The binder covered a mostly helical surface of a BlaI/MecI/CopY family transcriptional regulator from Eubacteriales. Charged and polar side chains lined the helices, and a short loop between them offered proline, isoleucine and histidine to pack against.

Target sequence: MVDTNLGAVEARFADIIWQNEPIHSRELAKICGEELNWKRPTAYNVLRKLCEKGIFQNNQGIVSSRISRQDFYGMQGEQFVEEAFEGSLPAFVAAFTARKKLTDGEIRELMGIIQREEGKSARERADMARKEGR

The starting antibody Fv, with each chain numbered sequentially: VH: DVKLVESGGGLVKLGGSLKLSCAASGFDFDMSVMSWVRQTPEKRLELVATIFYNGQVDYHPDTMKGRFTISRDNAKNTLYLQMSSLKSEDTALYYCARIELSLGRAMDYWGQGTTLTVSS VL: DVVMTQTPLSLPVSLGDPASISCRSSQSLFYYYSSNNLHWYLQKPGQSPKLLIYKASKRASGVPDKFSGSGSGTDFTLKISRVEAEDQGVYFCSQTVQRPFTFGGGTKLEIK

Predicted complex (target, then binder):
Amino acid sequence: MVDTNLGAVEARFADIIWQNEPIHSRELAKICGEELNWKRPTAYNVLRKLCEKGIFQNNQGIVSSRISRQDFYGMQGEQFVEEAFEGSLPAFVAAFTARKKLTDGEIRELMGIIQREEGKSARERADMARKEGR
Amino acid sequence: DVKLVESGGGLVKLGGSLKLSCAASGFDFDMSVMSWVRQTPEKRLELVATIFYNGQVDYHPDTMKGRFTISRDNAKNTLYLQMSSLKSEDTALYYCARIELSLGRAMDYWGQGTTLTVSS
Amino acid sequence: DVVMTQTPLSLPVSLGDPASISCRSSQSLFYYYSSNNLHWYLQKPGQSPKLLIYKASKRASGVPDKFSGSGSGTDFTLKISRVEAEDQGVYFCSQTVQRPFTFGGGTKLEIK
Repeated sequence: MVDTNLGAVEARFADIIWQNEPIHSRELAKICGEELNWKRPTAYNVLRKLCEKGIFQNNQGIVSSRISRQDFYGMQGEQFVEEAFEGSLPAFVAAFTARKKLTDGEIRELMGIIQREEGKSARERADMARKEGR
Repeated sequence: DVKLVESGGGLVKLGGSLKLSCAASGFDFDMSVMSWVRQTPEKRLELVATIFYNGQVDYHPDTMKGRFTISRDNAKNTLYLQMSSLKSEDTALYYCARIELSLGRAMDYWGQGTTLTVSS
Repeated sequence: DVVMTQTPLSLPVSLGDPASISCRSSQSLFYYYSSNNLHWYLQKPGQSPKLLIYKASKRASGVPDKFSGSGSGTDFTLKISRVEAEDQGVYFCSQTVQRPFTFGGGTKLEIK
């Protein structure tokens, strides 16, 4: 089974692609030499590995993402919650906040996120009810 | 000996159309990321559009999307900006610039610019 | 959009004195903790902009070491250790972290 997790150095490499895509693999290797002190074969081998994982693609030397950075780390977080908290986001949040006190600002931002999701679900339920003639 | 030369500017009526060109030399244009940047009469700089190696376009501001089209002809080493439905606020000096990815996407070379004036 | 605010708008300086220009972004320019893609350009009178500093602190090719850039996150500074007549013009900061890429409003440096 292929793990979607990235090592710290691979995560820096991935960030170079997400910042600069679409990018020719030759230019990517040049940046990796400067930023990561990698030799060219290392950059190409890691690129091939991450393309095989479905994160990036290489179309005739032009490298781009198949998954956005936000979606990739969202998937990683979802997998962590599934594995460690039996898919319960509330259980994860409870465990997290038991260790770290949220600021008033953070609480307001989280409430805003939850309210937007609540409104989105209500619209989806309303749309389904209309489709079904309810 | 990087050289970027814009042309095609001039006086255009409101609602009119104009196509700008930028002739590039002294570097591998096929392997470049190119942009149009305009400088308003108030001297503010605004990115208009960026075009990548494969013709993918990025960052048309909402007000410019649908009115302006950036394109490139790699065989001619030429960058283009097709402008339509021109408004008075489009009056500016238009530069082409090369974006250098290894410099954090800084614009390391600029042309001298071509002036567009939109008259009522 | 990330708004770049430069201060001062106008900077009269005596010949040979140091100068300092501030650029503040409306949002942090950290991109995944790895980049401060904040750049400085100088536009001399009658000329196009030219790259001076890239990635907050790195001098472009041919730029004298009297120019230095610093800062991170939201606050950035360009310093000139000794101003000469050839340093006159408008200095622009620019961010290339979040799309669309944006420029500051400029700082006009003049010898008084």

All structures here were modelled, and every effect on binding was computed from them rather than measured.

Step 1 combined VH Y53M with VL Y32F/S35P. VH Tyr53 had rested on the target's Pro22, Ile23 and His24, VL Tyr32 on its Asp15 and Arg69, and VL Ser35 had no regular partner. The result was a predicted gain, and this became the running best. Met53 reached target Ile62, Phe32 kept Arg69, Pro35 made no lasting contact, and VL Tyr33 picked up Arg12. Flexible, nonpolar methionine plausibly suited isoleucine, though any of the mutations could have helped.

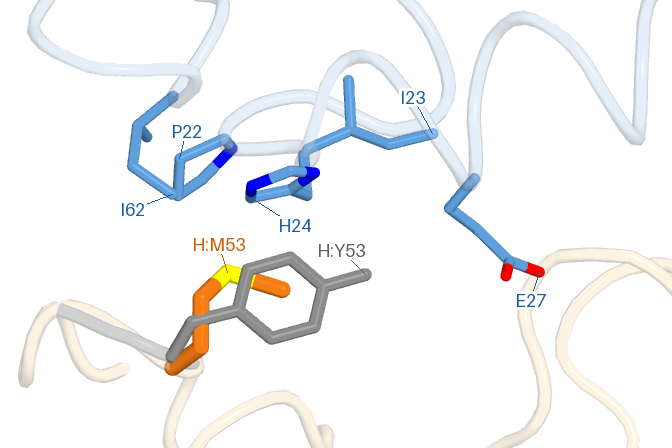
VH Y53M near target Pro22, Ile23, His24 and Ile62, with the old side chain gray, the new one orange and target residues blue. Dashes in these pictures mark polar contacts in a single prediction; a bond that most other predictions lack is treated as absent in the text.

Step 2 tried VH D28E/L101P and VL F30K. Only VH Leu101 had held a steady contact, lying against target Ile23 and Glu27. Another predicted gain followed, and all three were carried forward. Glu28 formed a salt bridge with target Arg26, presumably because glutamate reaches one carbon farther than aspartate. Pro101 stayed on Ile23 and may have stiffened CDR-H3, while Lys30 found no partner.

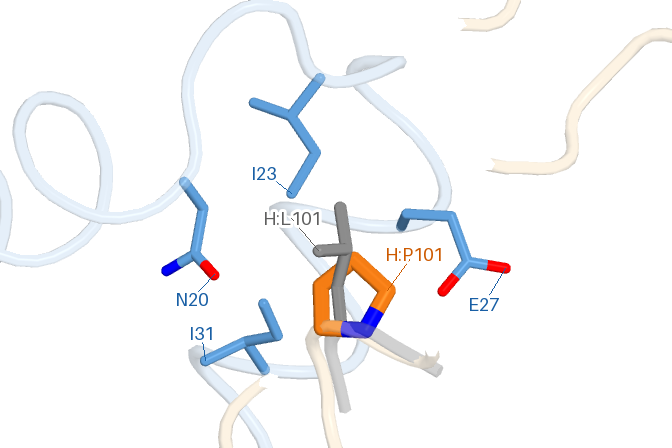
VH L101P beside target Asn20, Ile23, Glu27 and Ile31.

In step 3, VH F52W/S102I and VL S34Q replaced residues that had touched target Pro22, touched Lys30 and hydrogen-bonded to Gln19, respectively. The predicted loss was large. Trp52 kept Pro22, Ile102 spread onto Ile31 and Glu34, and Gln34 traded the hydrogen bond for contact with Ile16. VH Arg105 also lost its bond to target Asn20, although it gained one to the Gln19 backbone. The extra bulk may have disturbed the polar fit.

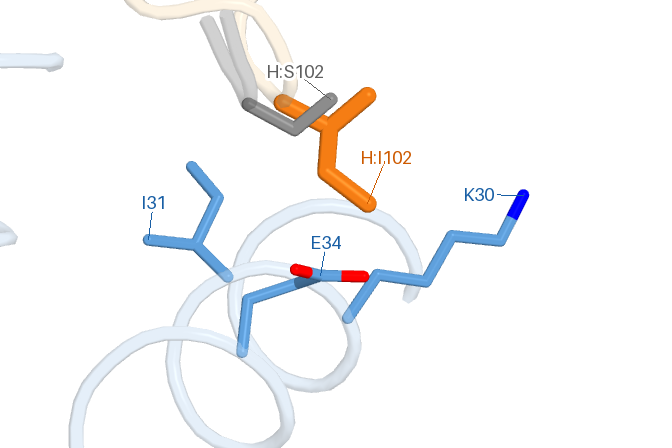
VH S102I with target Lys30, Ile31 and Glu34.

Step 4 brought VH R105Y and VL Y33R/N37D. VH Arg105 had lain on target Gln19 and hydrogen-bonded to Asn20, VL Tyr33 had touched Arg12, and VL Asn37 had bonded to Gln19. This gave a predicted loss. Tyr105 turned to target Glu27 and Ile31, and Asp37 only grazed Gln19. Arg33 made a salt bridge with Asp15 and a hydrogen bond to Tyr73, but sat near the like-charged Arg69. The new bonds apparently did not repay those surrendered at Gln19 and Asn20.

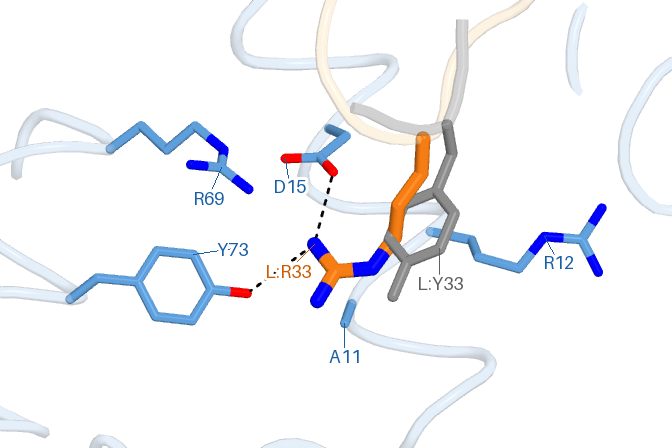
VL Y33R among target Ala11, Arg12, Asp15, Arg69 and Tyr73.

Step 5, VH F52Q/S102A/R105M, changed Phe52 on target Pro22, Ser102 on Lys30, and Arg105 on Gln19 and Asn20. A large predicted loss resulted, with no reliable placement of the binder and so no contacts to read. Methionine cannot donate arginine's hydrogen bonds, and glutamine lacks a ring to lay against proline, so either might have contributed.

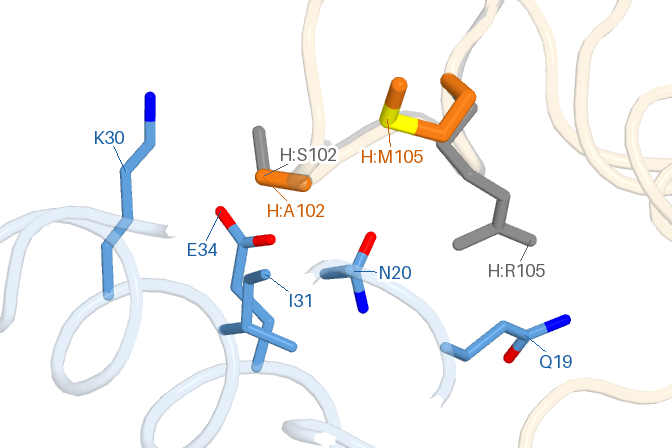
VH R105M/S102A overlaid on the running best, near target Gln19, Asn20, Lys30, Ile31 and Glu34.

For step 6, the mutations were VH F52L/E100P and VL Y33F. VH Phe52 had covered target Pro22, VH Glu100 had sat near the similarly negative Glu27, and VL Tyr33 had touched Arg12. The predicted loss was again large, and the binder's position was uncertain. Removing a repulsion was not enough, perhaps because adjacent prolines distorted CDR-H3.

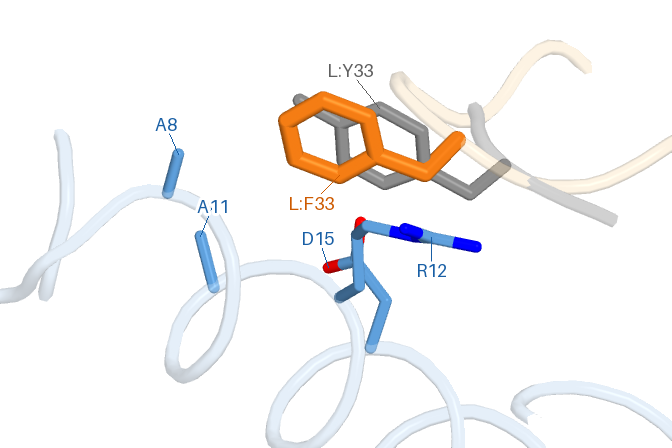
VL Y33F with target Ala8, Ala11, Arg12 and Asp15.

Step 7 made VH E28D/M53Y/E100K. Glu28 had paired with target Arg26, Met53 had contacted Pro22, Ile23 and Ile62, and Glu100 still faced Glu27. Predicted binding was essentially unchanged, so the running best stood. Asp28 lost the salt bridge, while Tyr53 kept methionine's partners and added His24. Lys100 merely swapped one like-charged neighbour for another, target Lys30. Opposing effects may have cancelled.

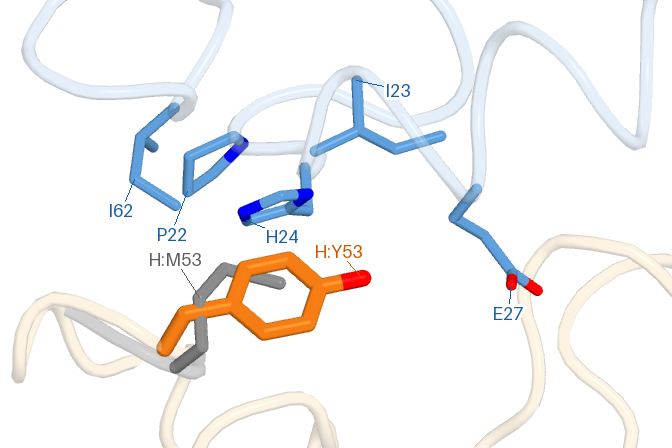
VH M53Y against target Pro22, Ile23, His24, Glu27 and Ile62.

Step 8 paired VH V57T with VL Y31G. VH Val57 had no consistent contact, whereas VL Tyr31 had leaned on target Asp15 and Gln19. The pair produced a predicted gain and joined the running best. Thr57 stayed out of contact and Gly31 only brushed Gln19, but their surroundings changed. VL Phe32 gained target Asp15, Trp18 and a backbone hydrogen bond to Gln19. VL Tyr33 left Arg12 for a broad patch around Ile16 and Ile31, while VL Ser34 gave up its bond to Gln19. Glycine probably gave CDR-L1 room to reseat its remaining rings, though it was never tested alone.

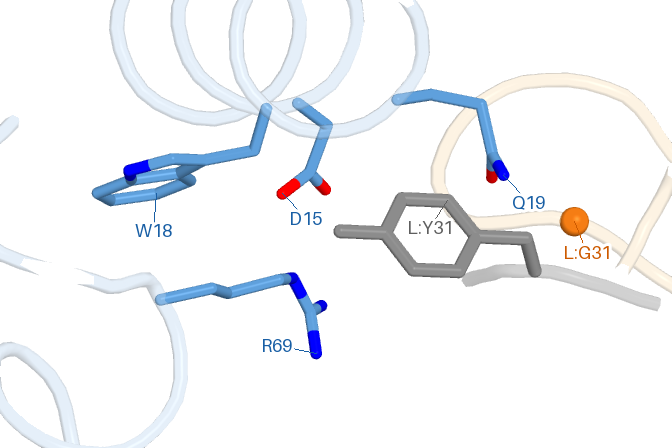
VL Y31G near target Asp15, Trp18, Gln19 and Arg69.

Step 9 introduced VH S102K/R105S and VL F32Y. VH Ser102 by now hydrogen-bonded to target Glu27 and Lys30, VH Arg105 held Gln19 and Asn20, and VL Phe32 touched Asp15, Trp18, Gln19 and Arg69. The outcome was a large predicted loss, without a dependable model of the complex. Lysine could have been repelled by target Lys30, and serine was probably too short to replace arginine.

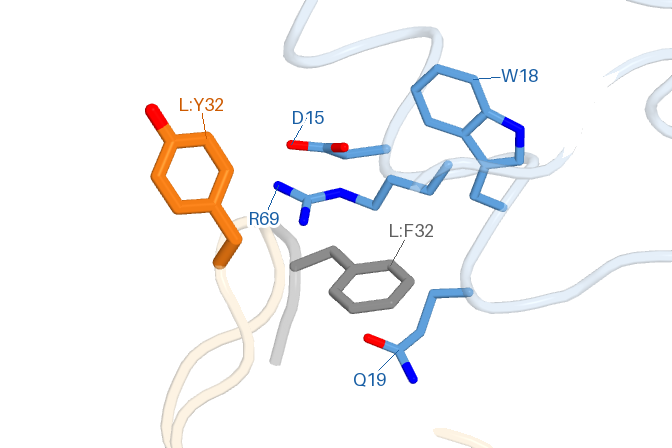
VL F32Y overlaid on the running best, beside target Asp15, Trp18, Gln19 and Arg69.

Step 10 tested VH E28R and VL F32L/Y33W. VH Glu28 had bridged to target Arg26, and VL Phe32 had occupied the patch by Trp18. VL Tyr33 had touched Asp15, Ile16, Gln19, Ile31 and Glu35, and hydrogen-bonded to Asn20. These changes brought a large predicted loss and no trustworthy binding position. Arginine facing arginine was a plausible cause, as was reshaping both rings at once.

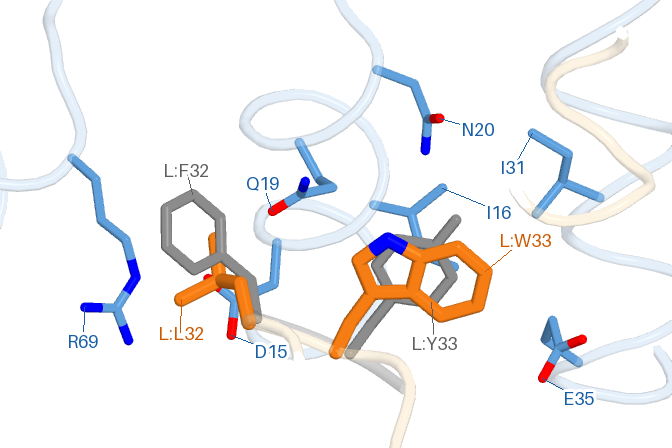
VL Y33W/F32L among target Asp15, Ile16, Gln19, Asn20, Ile31, Glu35 and Arg69.

In step 11 came VH P101L and VL G31L/Y33F. VH Pro101 had rested on target Asn20 and Glu27, VL Gly31 had skimmed Gln19, and VL Tyr33 had filled its broad patch. The variant showed a large predicted loss. Leu101 touched Ile23 and Glu27, Leu31 found no steady partner, and Phe33 retreated to Arg12. VH Met53 also let go of target Pro22 and Ile62. Restoring bulk at VL 31, or removing the hydroxyl at VL 33, may have undone the loop's rearrangement.

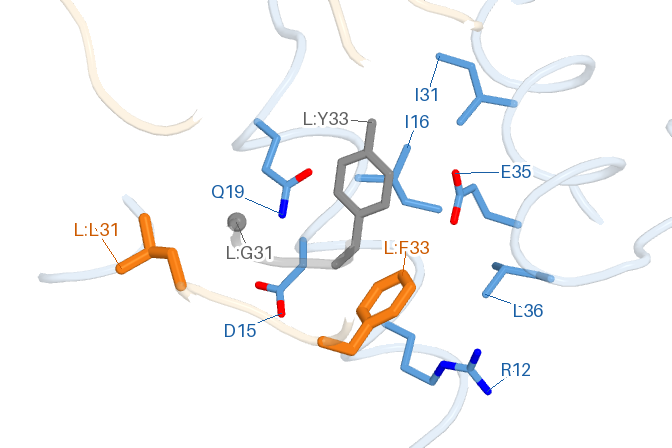
VL Y33F/G31L near target Arg12, Asp15, Ile16, Gln19, Ile31 and Glu35.

Step 12 combined VH N54Y with VL F32S/T96S. VH Asn54 had contacted target Pro22 and Ile62, VL Phe32 had spanned Asp15, Trp18, Gln19 and Arg69, and VL Thr96 had scarcely reached Gln19. A large predicted loss came with a shift of the binder. Tyr54 added Ile23, but VH Phe52 and Met53 left Pro22. Ser32 touched Asp15 and bonded to Gln19, while Ser96 lost contact. Serine seemingly could not replace the ring's packing, and tyrosine may have crowded its neighbours.

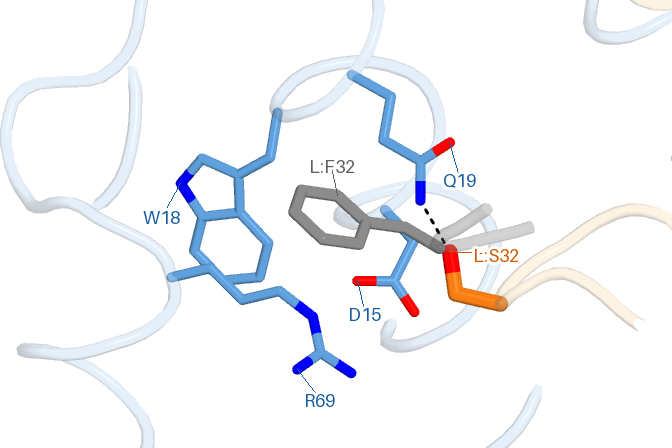
VL F32S with target Asp15, Trp18, Gln19 and Arg69.

Step 13 used VH N54K/R105W and VL F32L, replacing VH Asn54 at target Pro22 and Ile62, VH Arg105 at Gln19 and Asn20, and VL Phe32 by Trp18. It too was a large predicted loss, and no convincing complex emerged. With separate parts of the interface altered together, the cause remained open.

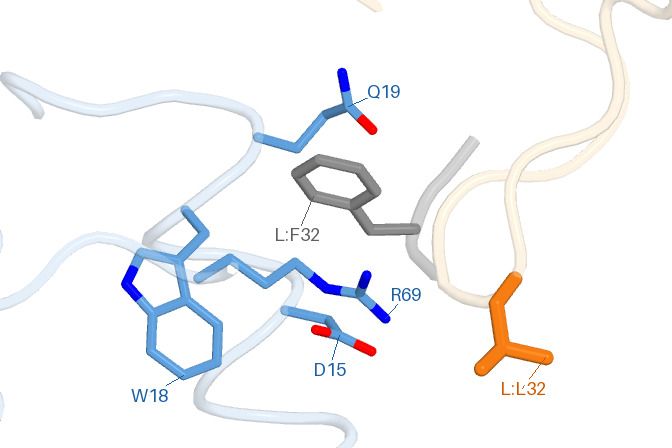
VL F32L overlaid on the running best, near target Asp15, Trp18, Gln19 and Arg69.

Step 14 made VH E28D and VL V97S. VH Glu28 had paired with target Arg26, and VL Val97 had formed a backbone hydrogen bond with Gln19. The predicted loss was large. Neither new residue kept its contact, VL Phe32 came off target Trp18 and Gln19, and VL Tyr33 returned to Arg12. Since E28D had also appeared in the neutral step 7, suspicion fell on V97S, although the backgrounds differed. Valine may have helped hold the VL loops in place.

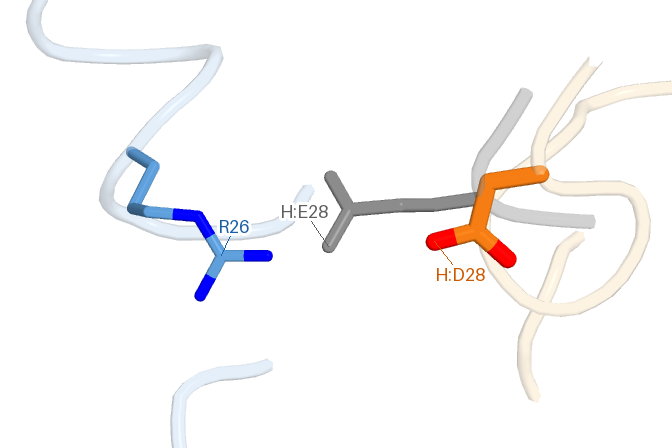
VH E28D and target Arg26.

Step 15 joined VH E28D/N54Y to VL Y33L. The old residues had met target Arg26, the Pro22 and Ile62 pair, and the patch around Ile16 and Asn20, respectively. The variant suffered a large predicted loss and could not be placed with confidence. Leucine lacked tyrosine's ring and hydroxyl, but both VH mutations had also featured in earlier losses.

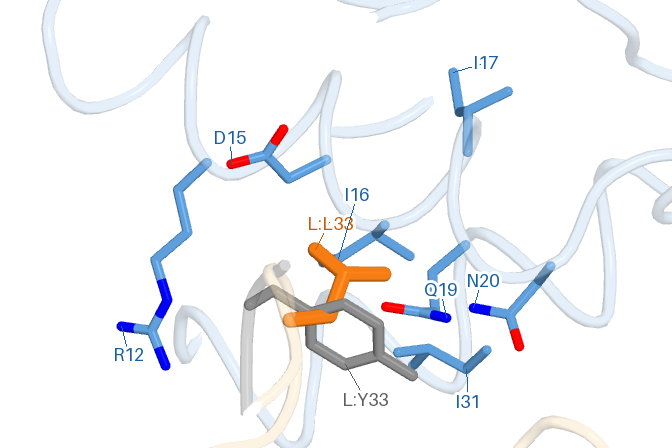
VL Y33L overlaid on the running best, among target Asp15, Ile16, Gln19, Asn20 and Ile31.

Step 16 tried VH M31Q/N54W/S102E. Met31 had lain against target His24 and Arg26, Asn54 against Pro22 and Ile62, and Ser102 had bonded to Glu27 and Lys30. Here the predicted loss was also large, with the binding geometry unresolved. Glutamate near target Glu27, or bulky tryptophan near Pro22, might have been responsible.

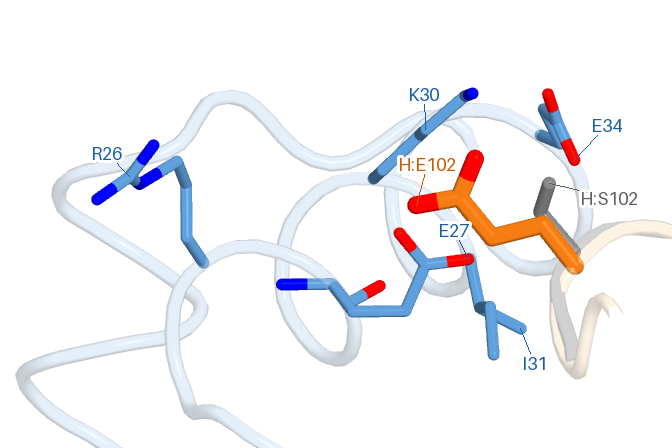
VH S102E overlaid on the running best, near target Arg26, Glu27, Lys30, Ile31 and Glu34.

The best design overall came from step 8 and carried VH D28E/Y53M/V57T/L101P and VL F30K/Y31G/Y32F/S35P. It had a confidently modelled interface and a large predicted gain over the start.

Its sequence: VH: DVKLVESGGGLVKLGGSLKLSCAASGFEFDMSVMSWVRQTPEKRLELVATIFMNGQTDYHPDTMKGRFTISRDNAKNTLYLQMSSLKSEDTALYYCARIEPSLGRAMDYWGQGTTLTVSS VL: DVVMTQTPLSLPVSLGDPASISCRSSQSLKGFYSPNNLHWYLQKPGQSPKLLIYKASKRASGVPDKFSGSGSGTDFTLKISRVEAEDQGVYFCSQTVQRPFTFGGGTKLEIK

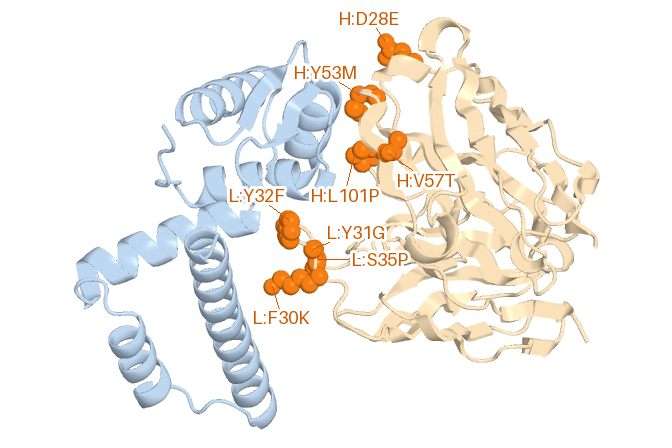
The whole final complex, with the target pale blue, the binder pale orange and side chains that differ from the start as orange spheres.

Because mutations always came in groups, the individual preferences are inferences. Around target Gln19 and Asn20, the predictions favored hydrogen bonding backed by aromatic packing: arginine at VH 105, phenylalanine at VL 32 and tyrosine at VL 33. Glycine at VL 31 appeared to make room for those rings, and valine at VL 97 to support them. At target Pro22 and Ile62, they favored phenylalanine at VH 52, methionine or possibly tyrosine at VH 53, and a compact asparagine at VH 54. Beside target Glu27 and Lys30, proline at VH 101 and a small, polar serine at VH 102 fitted well. At the edges, VH Glu28 and VL Lys55 supplied salt bridges to target Arg26 and Glu35.

The predictions argued against added bulk at VH 54 or 102, losing the VL rings or VH Arg105, and placing a charge without considering the opposite charges that sit side by side on this surface.